Editing a nanobody against a bacterial mRNA interferase

The target is a bacterial mRNA interferase, an enzyme that cuts messenger RNA. The site combines its N-terminal loop with a short helix, a loop and strands from further along the chain.

Target sequence: MTVGKPFRGVVVEVGFDPVVGHEQGKSRPCIVVQNDIGNRFSSTTIVVPLTDASHIKKPFPVYVLIRKGDGGLKKDSYALCDQVRVVDQQRFRGVYGTLAPANMSAVDQALRVSLGL

Starting nanobody: QVQLQESGGGLVQAGGSLRLSCAASGRTFLINAMGWFRQAPGKEREFVAAIKWVTGDTYDADSVKGRFAISRDNAKNTVYLQMNSLKPEDTAVYYCAARFLGSNLRSPESYSYWGQGTQVTVSS

Predicted starting complex, target first:
Amino acid sequence: MTVGKPFRGVVVEVGFDPVVGHEQGKSRPCIVVQNDIGNRFSSTTIVVPLTDASHIKKPFPVYVLIRKGDGGLKKDSYALCDQVRVVDQQRFRGVYGTLAPANMSAVDQALRVSLGL
Amino acid sequence: QVQLQESGGGLVQAGGSLRLSCAASGRTFLINAMGWFRQAPGKEREFVAAIKWVTGDTYDADSVKGRFAISRDNAKNTVYLQMNSLKPEDTAVYYCAARFLGSNLRSPESYSYWGQGTQVTVSS
């Protein structure tokens, strides 16, 4: 595992859409889901955003519940596996931690469903 | 790929205060936590305080609890150690450290990047 490079399963804070001047856009935690060859050799990675579970009334089957504490998260969160996106690594605002293998496996399955694989 | 530079050390009388600064540069967008460690002559490097980069959660060694406070300034990629009610036993070289990932914030082995250290001397 290369120090200072993201790897699959890392939870990172990601800034989205810093549109004007020195204003920071909104940011949120995301799970890195790109394979580690891509993570090592590209300036971009692929992420799944996390959202506060208390804000979700009717979760879709491809939302994966990640309990508070796992991956360094401070709240129970849903991984929104239908909202896969590419981001430049410079959009990262720091690292929360690493997801437990069982939760990463659940994310893997939800991604397969979301992408028809 | 992260460089750390400490400042703010010096000589101070017992009961006094100092504020240490540590400026981080380079690939700082991948930092998980930053911390302060200290080493007195003939002793092992000892945990002082740490701060989680994203959440701002802080952790203190029992020996400094209530006297030292770690904080950060997001815009400047800088962490601070406010040291109050200093005692002669606080005399040491203070090191700033940063890590990408790790399980034990209190262990020096979980930190990949280190500053050169700044001397703090507390006279009685």

All structures and changes in binding here are computed predictions, not laboratory measurements. Numbering is sequential along each chain. Edited residues belong to the nanobody, and the residues they touch belong to the target. Each variant is compared with the working design, the best so far.

What happens with glutamate in place of Arg27, valine in place of Asp57 and methionine in place of Phe100? Arg27 lies near the target's like-charged Lys5, Asp57 forms a salt bridge with Lys74, and Phe100 touches Lys5, Phe7 and Val95. The variant ranks far lower. No reliable pose emerges, so contacts cannot tell us which edit matters.

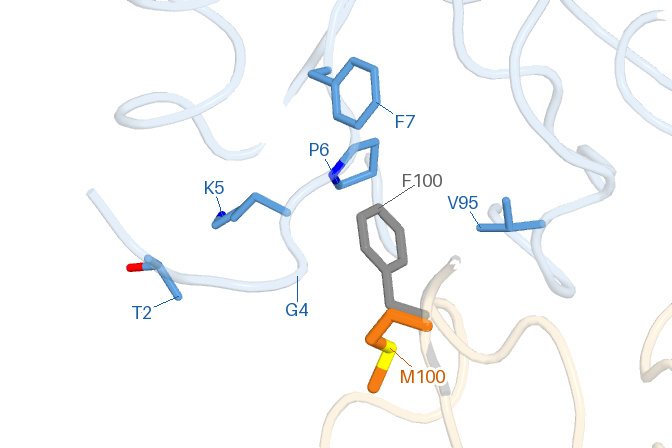
Methionine (new, orange) replaces Phe100 (old, gray) near target Lys5, Phe7 and Val95 (blue). These views use one predicted model apiece and draw its polar contacts as dashes; only those that persist from model to model count as bonds in the text.

How about methionine in place of Leu30 and aspartate in place of Ser112? Leu30, in CDR1, rests against target Gly4, Lys5 and Phe92, while Ser112, in CDR3, grazes Val3. The modelled interface improves, and both edits are kept. Met30 touches Gly4, Pro6, Phe92 and Val95, Asp112 settles against Val3, and nanobody Phe100 gains Val3 and Gly4. Flexible methionine may fit this hydrophobic patch better, though either edit could be responsible.

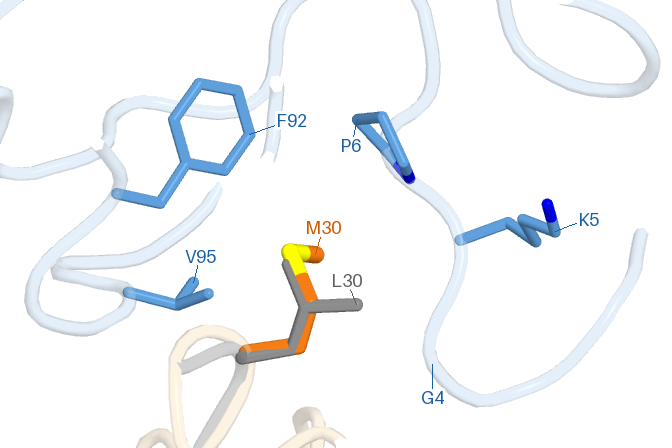
Methionine replaces Leu30 near target Gly4, Pro6, Phe92 and Val95.

What follows from histidine in place of Asn32, proline in place of Asp57 and alanine in place of Leu101? Asn32 hydrogen-bonds to the target backbone at Val95 and Tyr96, Asp57 pairs with Lys74, and Leu101 touches Phe7, Val95 and Gly97. The modelled interface deteriorates sharply, leaving no dependable pose, perhaps because all three CDRs are disturbed together.

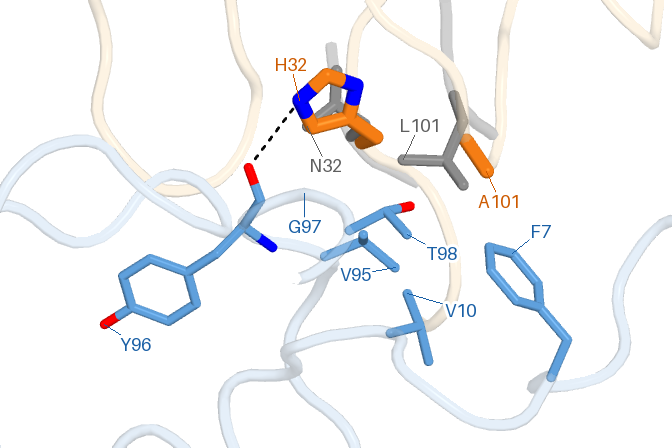
Histidine replaces Asn32 and alanine replaces Leu101 near target Phe7, Val95 and Tyr96.

What about threonine in place of both Met30 and Ile31, with isoleucine in place of Phe100? Met30 and Phe100 touch the target's N-terminal loop and Val95, and Ile31 shares a backbone hydrogen bond with Val95. This ranks far lower and cannot be placed reliably. Shorter, beta-branched side chains may cover the patch poorly.

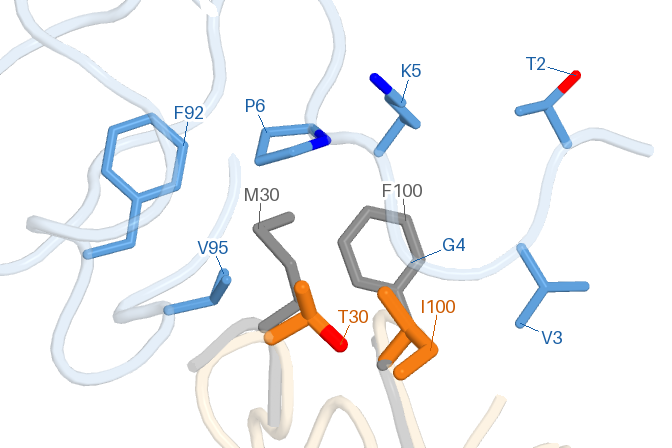
Isoleucine replaces Phe100 and threonine replaces Met30 near target Gly4, Phe92 and Val95.

How does a variant fare with isoleucine in place of Phe29, tyrosine in place of Asn32 and serine in place of Asp57? Phe29 touches target Gln89, Gln90 and Phe92 and bonds backbone to backbone with Gly94; Asn32 bonds to Val95 and Tyr96, and Asp57 to Lys74. It ranks much lower, with its pose uncertain. Losing those polar side-chain bonds is one possible cause.

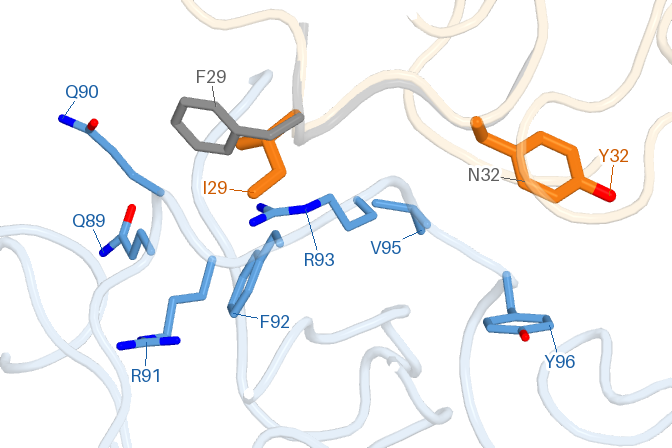
Isoleucine replaces Phe29 and tyrosine replaces Asn32, overlaid on the earlier pose near target Gln89, Phe92 and Val95.

What if CDR3 takes methionine in place of Phe100 and serine in place of Leu101? Both old residues touch target Phe7 and Val95, among others. The modelled interface deteriorates. Met100 only brushes Val3 and Gly4, and Ser101 makes no lasting contact, suggesting that this surface favors bulky hydrophobic partners.

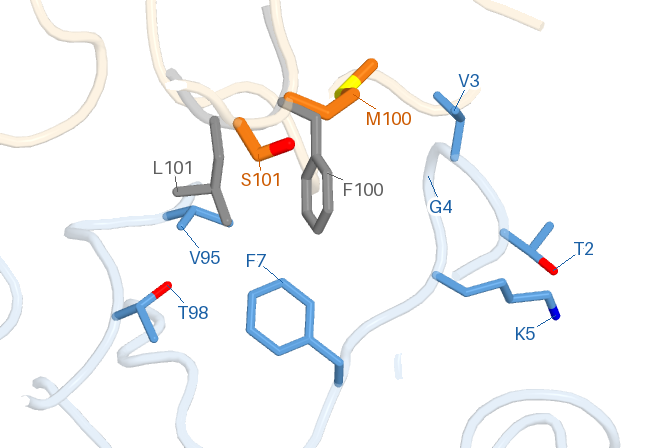
Methionine replaces Phe100 and serine replaces Leu101 near target Val3, Phe7 and Val95.

And aspartate in place of Asn32, which bonds to the target backbone, with isoleucine in place of Leu101, which touches Phe7, Val95 and Gly97? The pair ranks far lower. Asp32 still touches Val95 but loses the hydrogen bonds, and Ile101 loses Gly97. Charged aspartate cannot donate hydrogen bonds as asparagine does, which probably contributes.

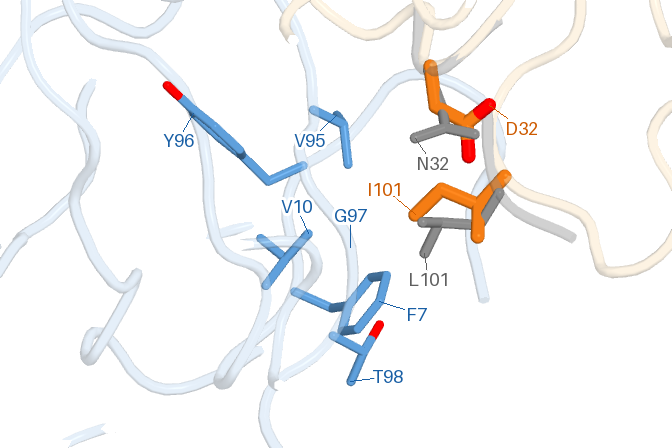
Isoleucine replaces Leu101 and aspartate replaces Asn32 near target Phe7, Val95 and Tyr96.

What comes of lysine in place of Arg27 and asparagine in place of Thr55? Arg27, still near target Lys5, now hydrogen-bonds to Gln89 and the Gly4 backbone; Thr55, in CDR2, touches Lys74 and Tyr96. The variant ranks lower. Lys27 holds no stable contact, and Asn55 keeps only Lys74. Arginine's forked tip and threonine's methyl group may supply what the replacements lack.

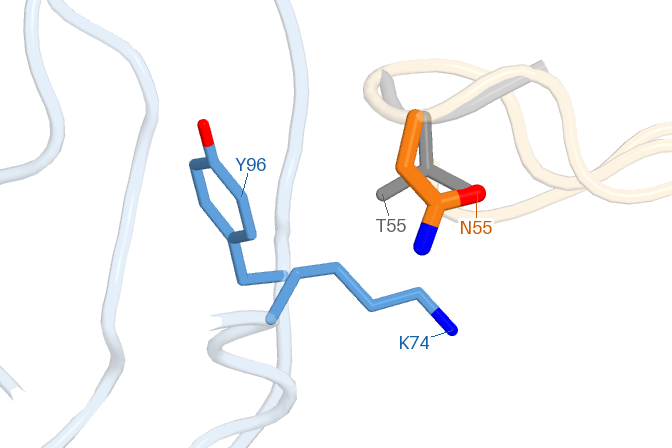
Asparagine replaces Thr55 near target Lys74 and Tyr96.

What would you expect from leucine in place of Arg27, tyrosine in place of Asn32 and asparagine in place of Val54? Arg27 bonds to target Gly4 and Gln89, Asn32 bonds to Val95 and Tyr96, and Val54 touches Glu13, Gly94 and Tyr96. The modelled interface deteriorates severely, with no trustworthy pose. Lost hydrogen bonds or crowding by tyrosine could contribute.

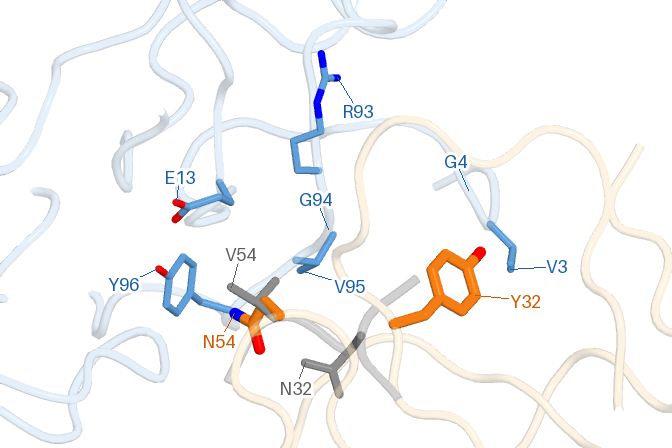
Tyrosine replaces Asn32 and asparagine replaces Val54, overlaid on the earlier pose near target Glu13, Val95 and Tyr96.

How about asparagine in place of Phe29 and alanine in place of Pro108? Phe29 lies against target Gln89, Gln90 and Phe92, whereas Pro108, in CDR3, has no regular partner. This ranks higher and becomes the working design. Asn29 keeps the Phe92 contact and Gly94 backbone bond and adds a hydrogen bond to the Gln89 backbone, although nanobody Arg27 loses its Gln89 bond. An amide may suit this polar helix, but Ala108 could also contribute.

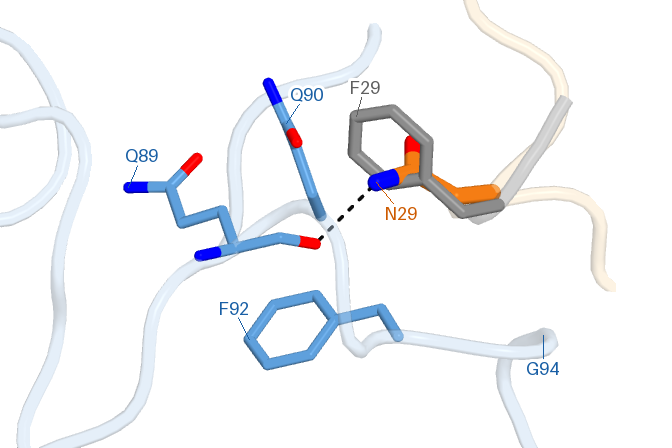
Asparagine replaces Phe29 near target Gln89, Gln90, Phe92 and Gly94.

What happens with serine in place of Val54 and leucine in place of Phe100? Val54 touches target Glu13, Gly94 and Tyr96, and Phe100 currently touches Val3 and Gly4. The variant ranks far lower and finds no convincing pose, possibly because both edits remove hydrophobic surface.

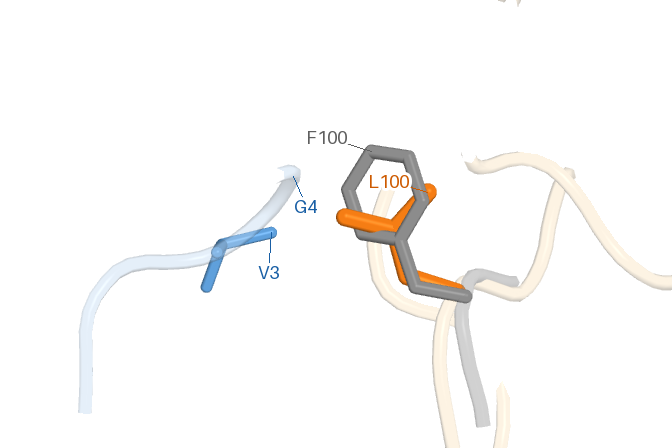
Leucine replaces Phe100, overlaid on the earlier pose near target Val3 and Gly4.

What of methionine in place of Ile31, lysine in place of Ser103 and glutamate in place of Ser110? Ile31 bonds through its backbone to target Val95, and neither CDR3 serine has a consistent contact. The modelled interface improves, so all three are carried forward. Met31 keeps the same bond, and Lys103 and Glu110 find no lasting target partner. Their contacts do not explain the gain.

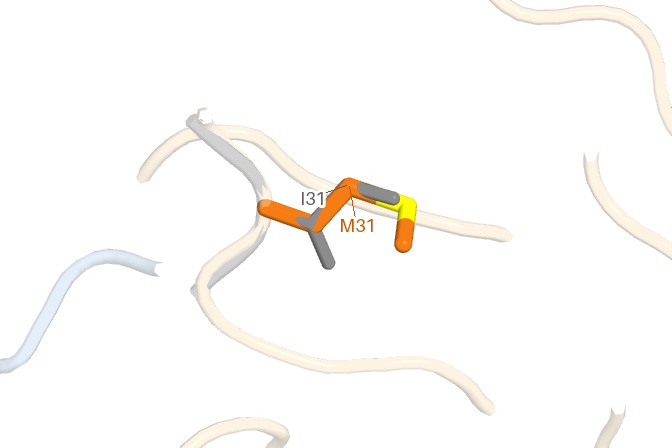
Methionine replaces Ile31, with no target residue close enough to draw.

Where do we land with glutamate in place of both Asp57 and Asp112, and valine in place of Tyr113? Asp57 pairs with target Lys74, and the other two rest against Val3. The variant ranks lower. Glu57 preserves the salt bridge, but Glu112 merely skims Val3, Val113 loses it, and nanobody Phe100 loses Gly4 and Phe7. Looser CDR3 packing is a plausible cause.

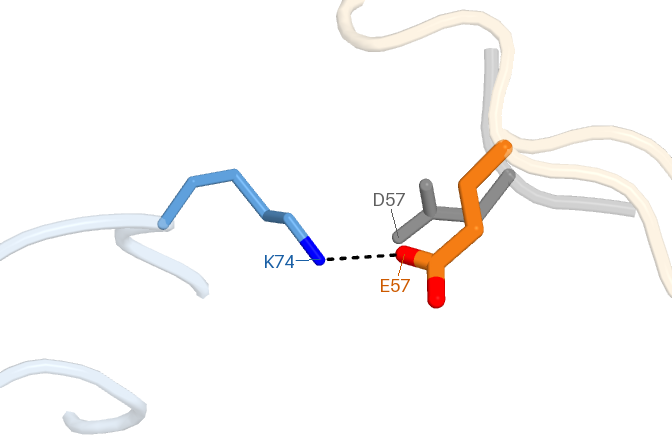
Glutamate replaces Asp57 near target Lys74.

What about isoleucine in place of Asp57, glycine in place of Leu101 and methionine in place of Tyr113? Asp57 meets target Lys74, Leu101 meets Phe7, Val95 and Gly97, and Tyr113 meets Val3. Here the modelled interface deteriorates greatly. Ile57 touches Lys74 without a salt bridge, and Gly101 and Met113 hold no stable contacts. These losses probably add up.

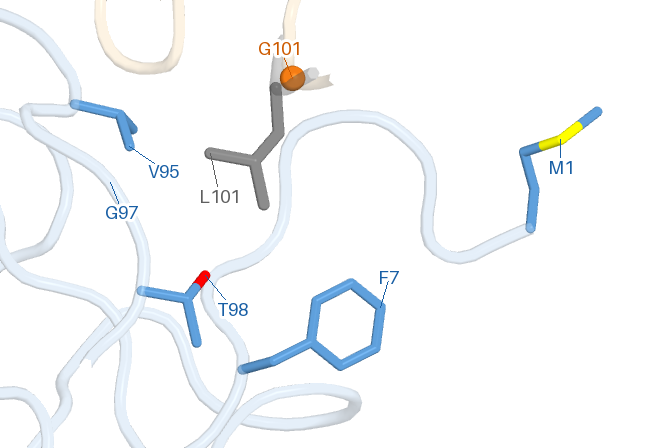
Glycine replaces Leu101 near target Phe7, Val95 and Gly97.

What follows from isoleucine in place of Met31 and threonine in place of Val54? Met31 has the backbone bond to target Val95, and Val54 touches Glu13, Gly94 and Tyr96. The result ranks far lower, without a reliable pose. Threonine resembles valine in shape, so its hydroxyl may be unwelcome, though the reversal at 31 may also cost something.

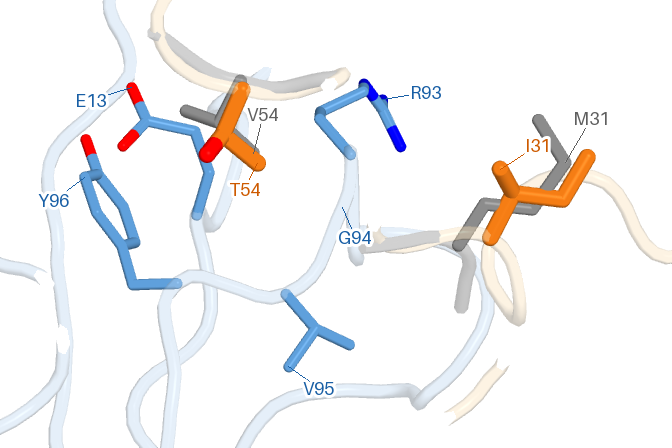
Threonine replaces Val54 and isoleucine replaces Met31, overlaid on the earlier pose near target Glu13, Gly94 and Tyr96.

And isoleucine in place of that same Val54, beside target Glu13, Gly94 and Tyr96, with proline in place of Leu101, beside Phe7, Val95 and Gly97? The modelled interface deteriorates steeply. Ile54 adds Arg93, but Pro101 loses Gly97, and nanobody Phe100 loses Phe7 and Val95. Proline may distort CDR3, although its effect is not isolated.

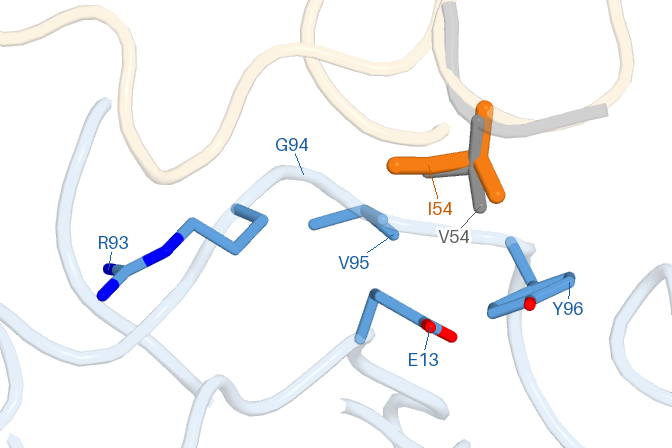
Isoleucine replaces Val54 near target Glu13, Arg93 and Tyr96.

How does isoleucine in place of Met31 fare with tryptophan in place of Phe100? Met31 bonds to target Val95, and Phe100 now touches Met1, Val3, Gly4, Phe7 and Val95. The pair ranks lower. Ile31 keeps the bond, Trp100 trades Met1 for Lys5, and nanobody Met30 loses a contact with Val12. Either the larger ring or the reversal could be responsible.

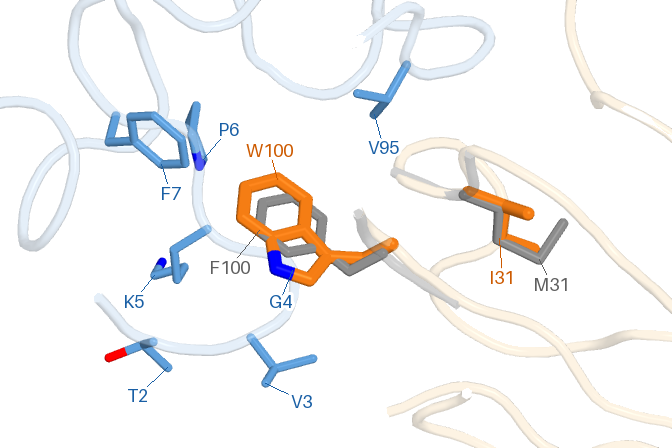
Tryptophan replaces Phe100 and isoleucine replaces Met31 near target Val3, Phe7 and Val95.

The best design overall carries Asn29, Met30, Met31, Lys103, Ala108, Glu110 and Asp112. It ranks far higher than the start, and its interface is predicted with confidence.

Final nanobody: QVQLQESGGGLVQAGGSLRLSCAASGRTNMMNAMGWFRQAPGKEREFVAAIKWVTGDTYDADSVKGRFAISRDNAKNTVYLQMNSLKPEDTAVYYCAARFLGKNLRSAEEYDYWGQGTQVTVSS

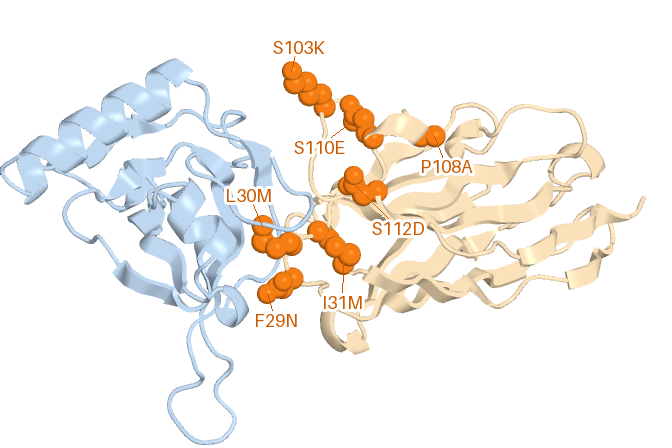
The final complex shows the target in pale blue, the nanobody in pale orange and side chains that differ from the start as orange spheres.

So what does this target want? The predictions favor a CDR1 that hydrogen-bonds to the target's backbone: Arg27 to Gly4, Asn29 to Gln89 and Gly94, Met31 to Val95, and Asn32 to Val95 and Tyr96. They also favor hydrophobic cover over target Val95 and the N-terminal loop, from the nanobody's flexible Met30, aromatic Phe100 and aliphatic Leu101, with its Asp112 and Tyr113 against target Val3. In CDR2, they favor compact Val54 and Thr55 beside target Tyr96, and an acid at 57 facing target Lys74.

The predictions discourage removing the nanobody's amide at 32, making 54 polar, or shrinking 100 and 101. Because every variant combines edits, each of these preferences remains an inference.